# Nanobody edits against DsrE

The target is the sulfur reduction protein DsrE from Thermosulfurimonas.

Target sequence: MRVWVVETPEAWDRLKSKLAELPREEKSEVILIKDQGVVRCPRCDPEPFRYLRQFVLDGGRLVICARSLARYGIPETRPPEFFERVPDGEVFLQELRSQGYRVESV

Starting nanobody, numbered sequentially along the chain: QVQLQESGGGLVQAGGSLRLSCAASGYPFRRNAMGWYRQAPGKEREFVAAINRYGRTLYADSVKGRFTISRDNAKNTVYLQMNSLKPEDTAVYYCAAYERGRGEFAYWGQGTQVTVSS

Co-folded model of the target and the binder:
């Protein structure tokens, strides 16, 4: 079980490549969008939307940090509904670590 | 083989509501996403809504806040609750079943007509 952490705008391109390399099977990964990663939301960049939509339909979990959205002046309602909001991405990440998730920065 | 059977379509006045149902058989329903698409005359089929196995939903911008997709795994059935219907919602609505190996909706129902009069 692993969580991919997207913390910068540039990480979105690397995330797309990682998703393209995954086999076409049920996804068990978690993607966490936090810090500067939130400023390049899918509604502002049309290409990542298709891959994120497929990831969620395949069973993947897509999470966005509400604290990071607030820090960058982005309304919590702006990201698509399939983004799961968590109040604090670092707290969420600590919870996943305690459950044995391997944390990987994108 | 996979069979998808839609029901619940009909004629309704603008502002009204309808609930569509789609029963699936011959398909691992609990393990897969389900969706709804629609096609108006002379237009391409367009995405309406989807729900994954864990209950996460996706909606087209044109229906957000008005339509709700849900699923009942015990009945192998997906629903589309359509509220505040508009004439532009008039279309044939298709139930669609996701195929993980392809990463796409690969199985389709026959469609059910929804007509919204002004």
């Amino acid at each position: 079980m692993r969580v991919w952490v997207v913390e910068t705008p540039e990480a979105w391109d690397r995330l797309k490549s990682k998703l393209a390399e995954l086999p076409r099977e049920e996804k068990s990964e978690v993607i966490l969008i936090k810090d500067q990663g939130v400023v390049r939301c899918p509604r502002c960049d049309p290409e990542p939307f298709r891959y994120l939509r497929q990831f969620v339909l395949d069973g993947g979990r897509l999470v966005i940090c509400a604290r990071s959205l607030a820090r960058y002046g982005i309304p919590e309602t702006r990201p698509p509904e399939f983004f799961e909001r968590v109040p604090d991405g670092e707290v969420f990440l600590q919870e996943l670590r305690s459950q044995g998730y391997r944390v990987e920065s994108v | 083989q996979v069979q998808l059977q839609e029901s619940g379509g009909g004629l309704v006045q603008a502002g009204g509501s309808l609930r569509l149902s789609c029963a699936a058989s011959g398909y691992p329903f609990r393990r897969n996403a389900m969706g709804w698409y629609r096609q108006a005359p002379g237009k391409e089929r367009e995405f309406v809504a989807a729900i994954n196995r864990y209950g996460r939903t996706l909606y087209a911008d044109s229906v957000k806040g008005r339509f709700t997709i849900s699923r009942d795994n015990a009945k192998n059935t997906v629903y589309l609750q359509m509220n505040s219907l508009k004439p532009e919602d008039t279309a044939v609505y298709y139930c669609a079943a996701y195929e993980r190996g392809r990463g796409e909706f690969a199985y389709w129902g026959q469609g059910t007509q929804v007509t919204v009069s002004s």

All structures and binding outcomes here are computed predictions, not experimental measurements.

## 1. Thr57Arg

In this model, Thr57Arg appears to leave the binder no better or worse at binding. The CDR2 threonine only grazes target Glu81 and Phe82, and arginine finds no steady partner. Binder Asn52 and Leu58 lose packing against target Val56 and Arg53, respectively. The starting design remains the incumbent.

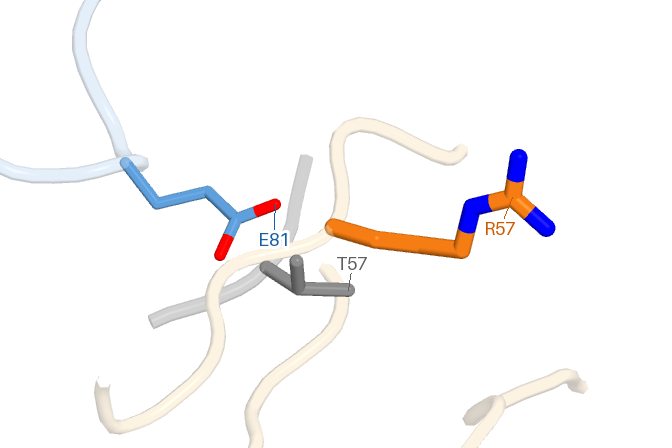
Thr57Arg near target Glu81, with the old side chain gray, the new one orange and target residues blue. Throughout, dashed lines are the polar contacts of just the one model drawn; the text goes by what most predictions agree on, which may be fewer bonds.

## 2. Asn52Tyr

Asn52Tyr is predicted to have little effect on binding. In CDR2, asparagine packs against target Val56 and hydrogen-bonds to its backbone. Tyrosine shifts the pose, bonding to the backbone of target Leu57 and lying against Glu26, Leu57, Asp58 and Gly59. Gains and losses elsewhere seem to cancel, and the incumbent stays.

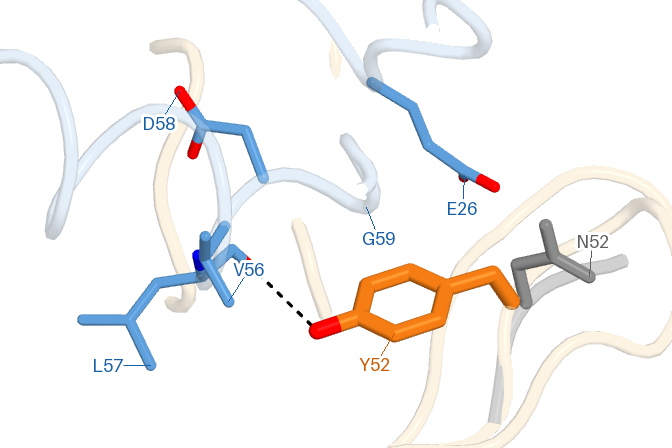
Asn52Tyr with target Glu26, Val56, Leu57, Asp58 and Gly59, the old binder laid onto the new pose.

## 3. Ala33Ile

Given Ala33Ile, the binder is expected to bind far worse. This CDR1 alanine rests against target Leu57, and the variant has no reliable pose. A branched side chain probably needs more room than the site offers.

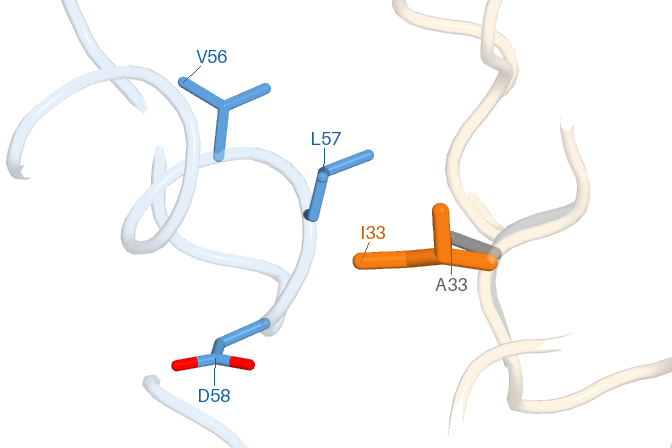
Ala33Ile with target Val56, Leu57 and Asp58, the variant laid onto the earlier design's pose.

## 4. Leu58Pro

In this model, Leu58Pro leaves the binder much worse at binding. The CDR2 leucine nestles against target Arg53, Leu57 and Phe82; with proline, no convincing complex emerges. Proline likely shortens that hydrophobic reach and may distort the backbone.

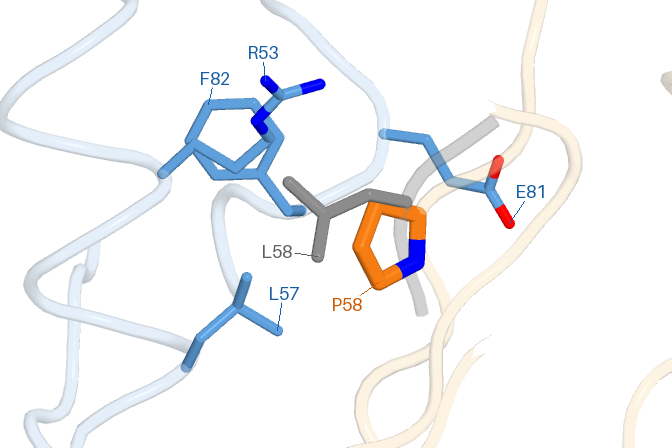
Leu58Pro with target Arg53, Leu57, Glu81 and Phe82.

## 5. Arg102Trp

Arg102Trp appears to impair predicted binding severely. This CDR3 arginine hydrogen-bonds to target Arg24 through its own backbone, and the variant cannot be placed with confidence. Tryptophan could in principle keep that bond, so the contacts alone do not explain the loss.

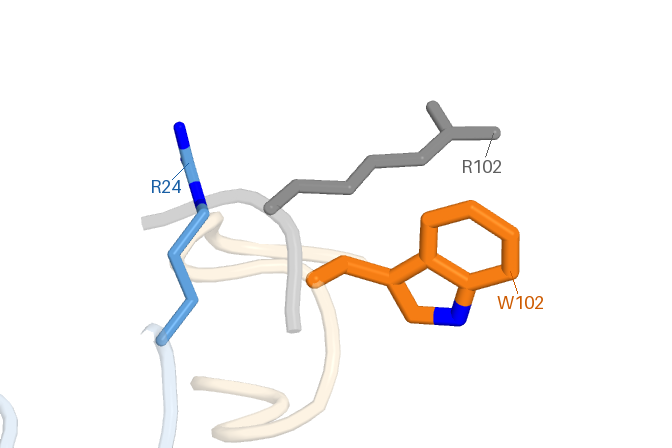
Arg102Trp near target Arg24.

## 6. Phe105Ile

With Phe105Ile, the binder is expected to bind far worse. The CDR3 phenylalanine presses against target Leu57, while the isoleucine variant has no dependable pose. Hydrophobicity alone seems insufficient here, and the ring's size and flat face may matter.

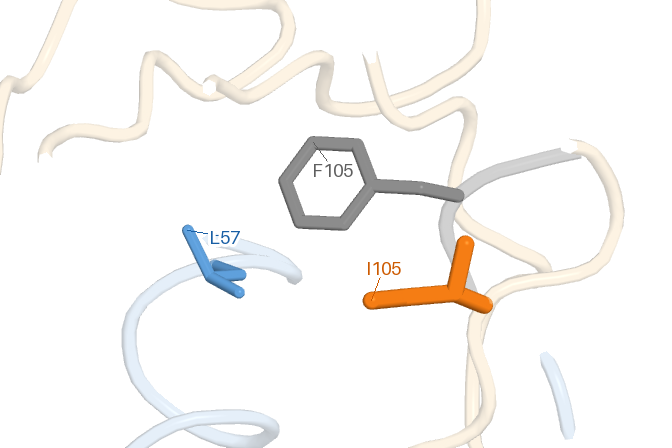
Phe105Ile beside target Leu57.

## 7. Arg56Asn

In this model, Arg56Asn leaves the binder worse at binding. The CDR2 arginine packs against target Glu84 and forms a salt bridge with it, despite the nearby positive charge of target Arg61. The variant's pose is uncertain, plausibly because short, neutral asparagine cannot replace that bridge.

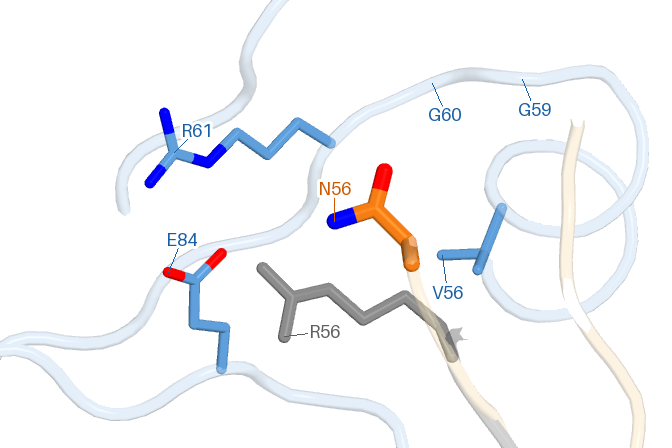
Arg56Asn among target Val56, Gly59, Gly60, Arg61 and Glu84.

## 8. Ala33Gly

Ala33Gly is predicted to impair binding. It removes the CDR1 methyl group that meets target Leu57, and no trustworthy pose results. Since isoleucine also fares badly, the site seems to need a small side chain that still fills the gap.

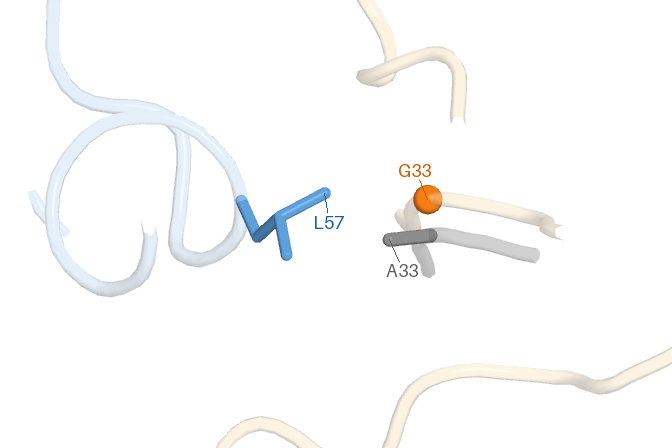
Ala33Gly beside target Leu57.

## 9. Gly101Arg

Given Gly101Arg, the binder is expected to bind about the same. Both glycine and arginine merely brush target Arg24, so this CDR3 position seems to accept a long side chain without benefiting. The incumbent is unchanged.

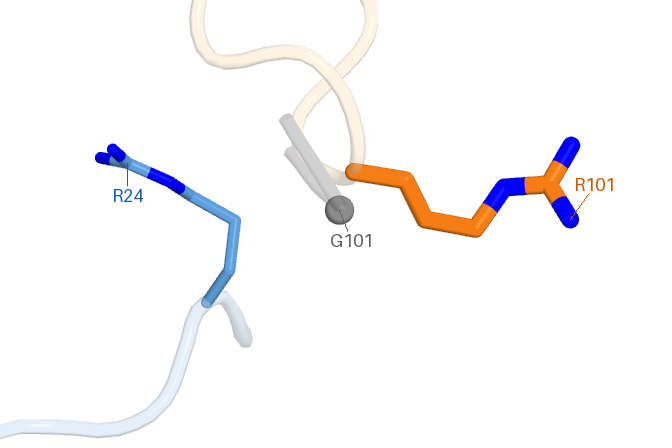
Gly101Arg near target Arg24.

## 10. Leu58Phe

In this model, Leu58Phe leaves the binder worse at binding. Leucine's fit against target Arg53, Leu57 and Phe82 gives way to an unresolved pose. The rigid ring is hydrophobic too, but perhaps too bulky for this patch.

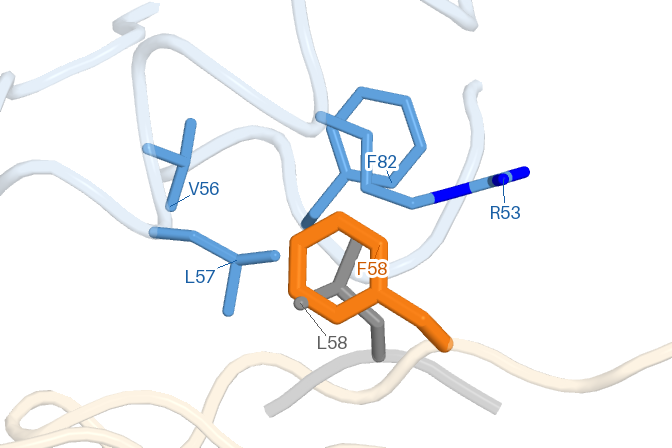
Leu58Phe with target Arg53, Val56, Leu57 and Phe82.

## 11. Tyr59Pro

Tyr59Pro appears to improve predicted binding. Like tyrosine, proline at this CDR2 position lies against target Glu81. Elsewhere, binder Leu58 now reaches target Val56, and binder Tyr98 gains a hydrogen bond to target Gln54. Proline's constrained backbone may help seat the neighboring leucine. This variant becomes the incumbent.

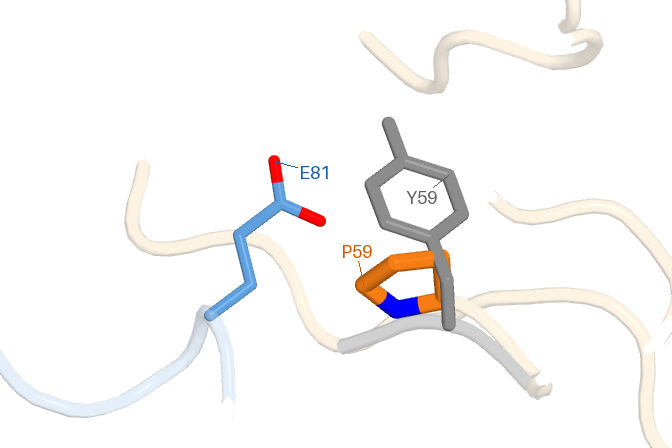
Tyr59Pro beside target Glu81.

## 12. Ala50Ser

With Ala50Ser, the binder is expected to bind far worse than the incumbent. The CDR2 alanine only skims target Leu57, yet serine leaves no credible pose. So light a contact explains little, though a hydroxyl may be costly to bury beside a hydrophobic side chain.

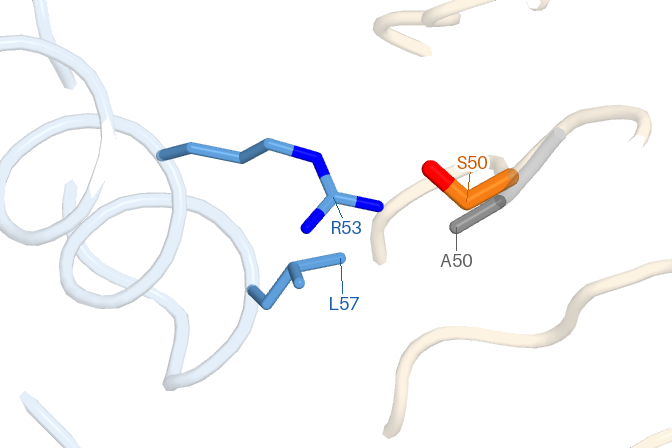
Ala50Ser near target Arg53 and Leu57.

## 13. Leu58Ile

In this model, Leu58Ile leaves the binder worse at binding. Isoleucine still meets target Arg53, Leu57 and Phe82 but misses Val56. Binder Tyr98 loses its bond to target Gln54, although binder Ala33 picks up packing against target Leu57. Together with proline and phenylalanine, this suggests the patch selects for leucine's shape.

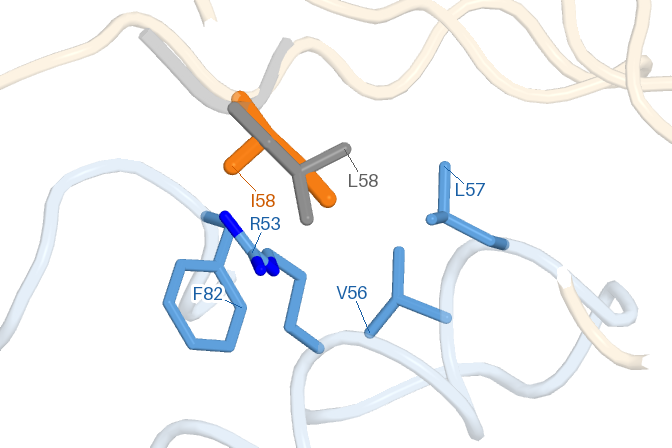
Leu58Ile with target Arg53, Val56, Leu57 and Phe82.

## 14. Asn52Asp

Asn52Asp is predicted to impair binding sharply, and the variant has no well-defined pose. Asparagine hydrogen-bonds to the backbone of target Val56, probably as a donor. Aspartate's side chain cannot donate, and it brings negative charge toward an area with acidic residues. The tolerated tyrosine, by contrast, is neutral and can donate.

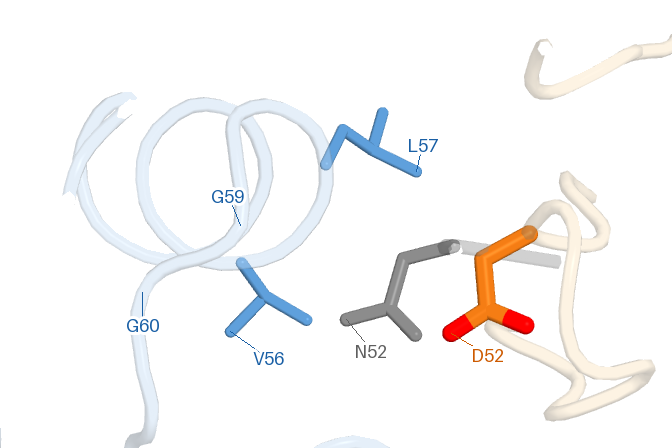
Asn52Asp with target Val56, Leu57, Gly59 and Gly60.

## 15. Arg100Met

Given Arg100Met, the binder is expected to bind better. In the incumbent, this CDR3 arginine lies against target Glu26 and Asp58, forming a salt bridge with Glu26. Methionine gives up the bridge but keeps both packing partners and adds target Glu25, while binder Tyr54 gains a hydrogen bond to Glu26. Flexible packing seems more useful than charge at this spot. The new incumbent carries Tyr59Pro + Arg100Met.

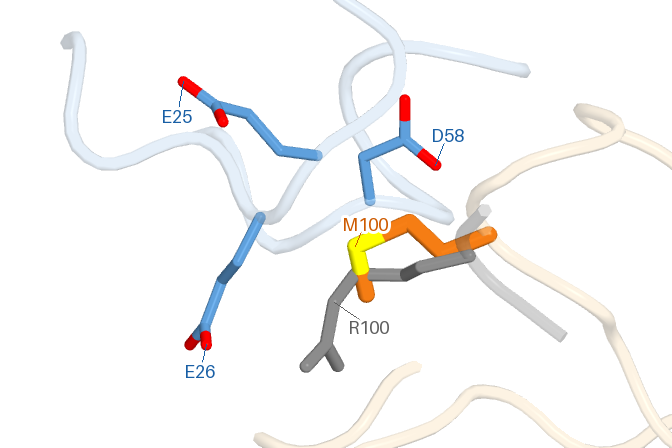
Arg100Met with target Glu25, Glu26 and Asp58.

## 16. Thr57Arg

In this model, Thr57Arg on the current incumbent leaves the binder better at binding. Arginine, like threonine, only grazes target Glu81 and Phe82, and binder Tyr54 loses its bond to target Glu26, so the contacts do not explain the gain. The same edit makes no difference in the starting design, suggesting that its value depends on the earlier changes. The incumbent becomes Thr57Arg + Tyr59Pro + Arg100Met.

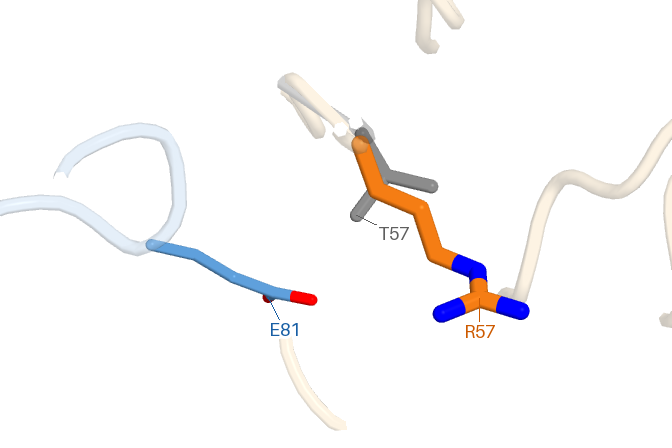
Thr57Arg near target Glu81.

## 17. Arg30Ser

Arg30Ser is predicted to have little effect on binding. Neither side chain at this CDR1 position holds a lasting contact with the target. Binder Phe47 gains packing against target Arg53, and the backbone of binder Met100 bonds to target Arg24, without evident benefit. The incumbent stays.

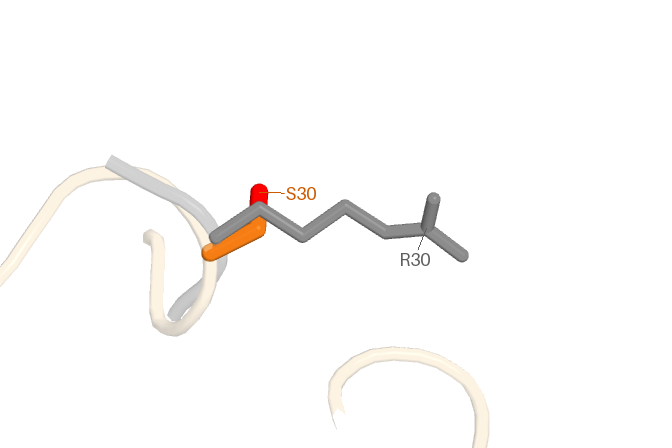
Arg30Ser, with no target residue close enough to draw.

## 18. Glu99Asp

With Glu99Asp, the binder is expected to bind no differently. This CDR3 edit keeps the charge and shortens a side chain that has no steady target partner either way. The backbone bond from binder Met100 to target Arg24 appears again, but the incumbent stands.

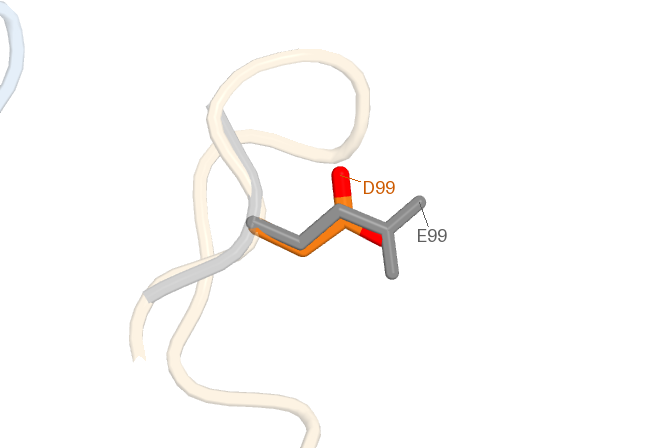
Glu99Asp, with no target residue close enough to draw.

## The best design

The best design carries Thr57Arg + Tyr59Pro + Arg100Met. It is predicted to bind far better than the starting nanobody, with a confidently modelled interface.

Final sequence: QVQLQESGGGLVQAGGSLRLSCAASGYPFRRNAMGWYRQAPGKEREFVAAINRYGRRLPADSVKGRFTISRDNAKNTVYLQMNSLKPEDTAVYYCAAYEMGRGEFAYWGQGTQVTVSS

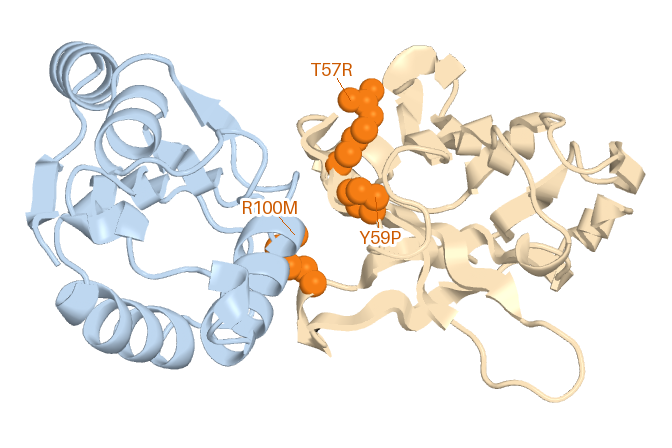
The whole final complex, with the target pale blue, the binder pale orange and the side chains changed from the start as orange spheres.

## What the target wants

The predictions favor a close hydrophobic fit around the target's helical Leu57, supplied by binder Ala33, Leu58, Tyr98 and Phe105. Binder position 33 suits a methyl group, 105 an aromatic ring, and 58 a leucine, which also reaches target Arg53, Val56 and Phe82.

Polar contacts surround this center. Binder Arg53 and Arg56 form salt bridges with target Glu26 and Glu84, respectively. Binder Asn52 hydrogen-bonds to the backbone of target Val56, binder Tyr98 to target Asp58, and the backbone of binder Gly103 to target Gln54. Position 52 seems to need a neutral donor.

At the edges, the predictions favor binder Pro59 against target Glu81 and flexible, uncharged Met100 along target Glu25, Glu26 and Asp58. With those in place, they also favor arginine at binder position 57.

They argue against resizing binder Ala33, reshaping Leu58, or removing the ring of Phe105 or the charge of Arg56. They also disfavor serine at binder position 50, aspartate at 52 and tryptophan at 102.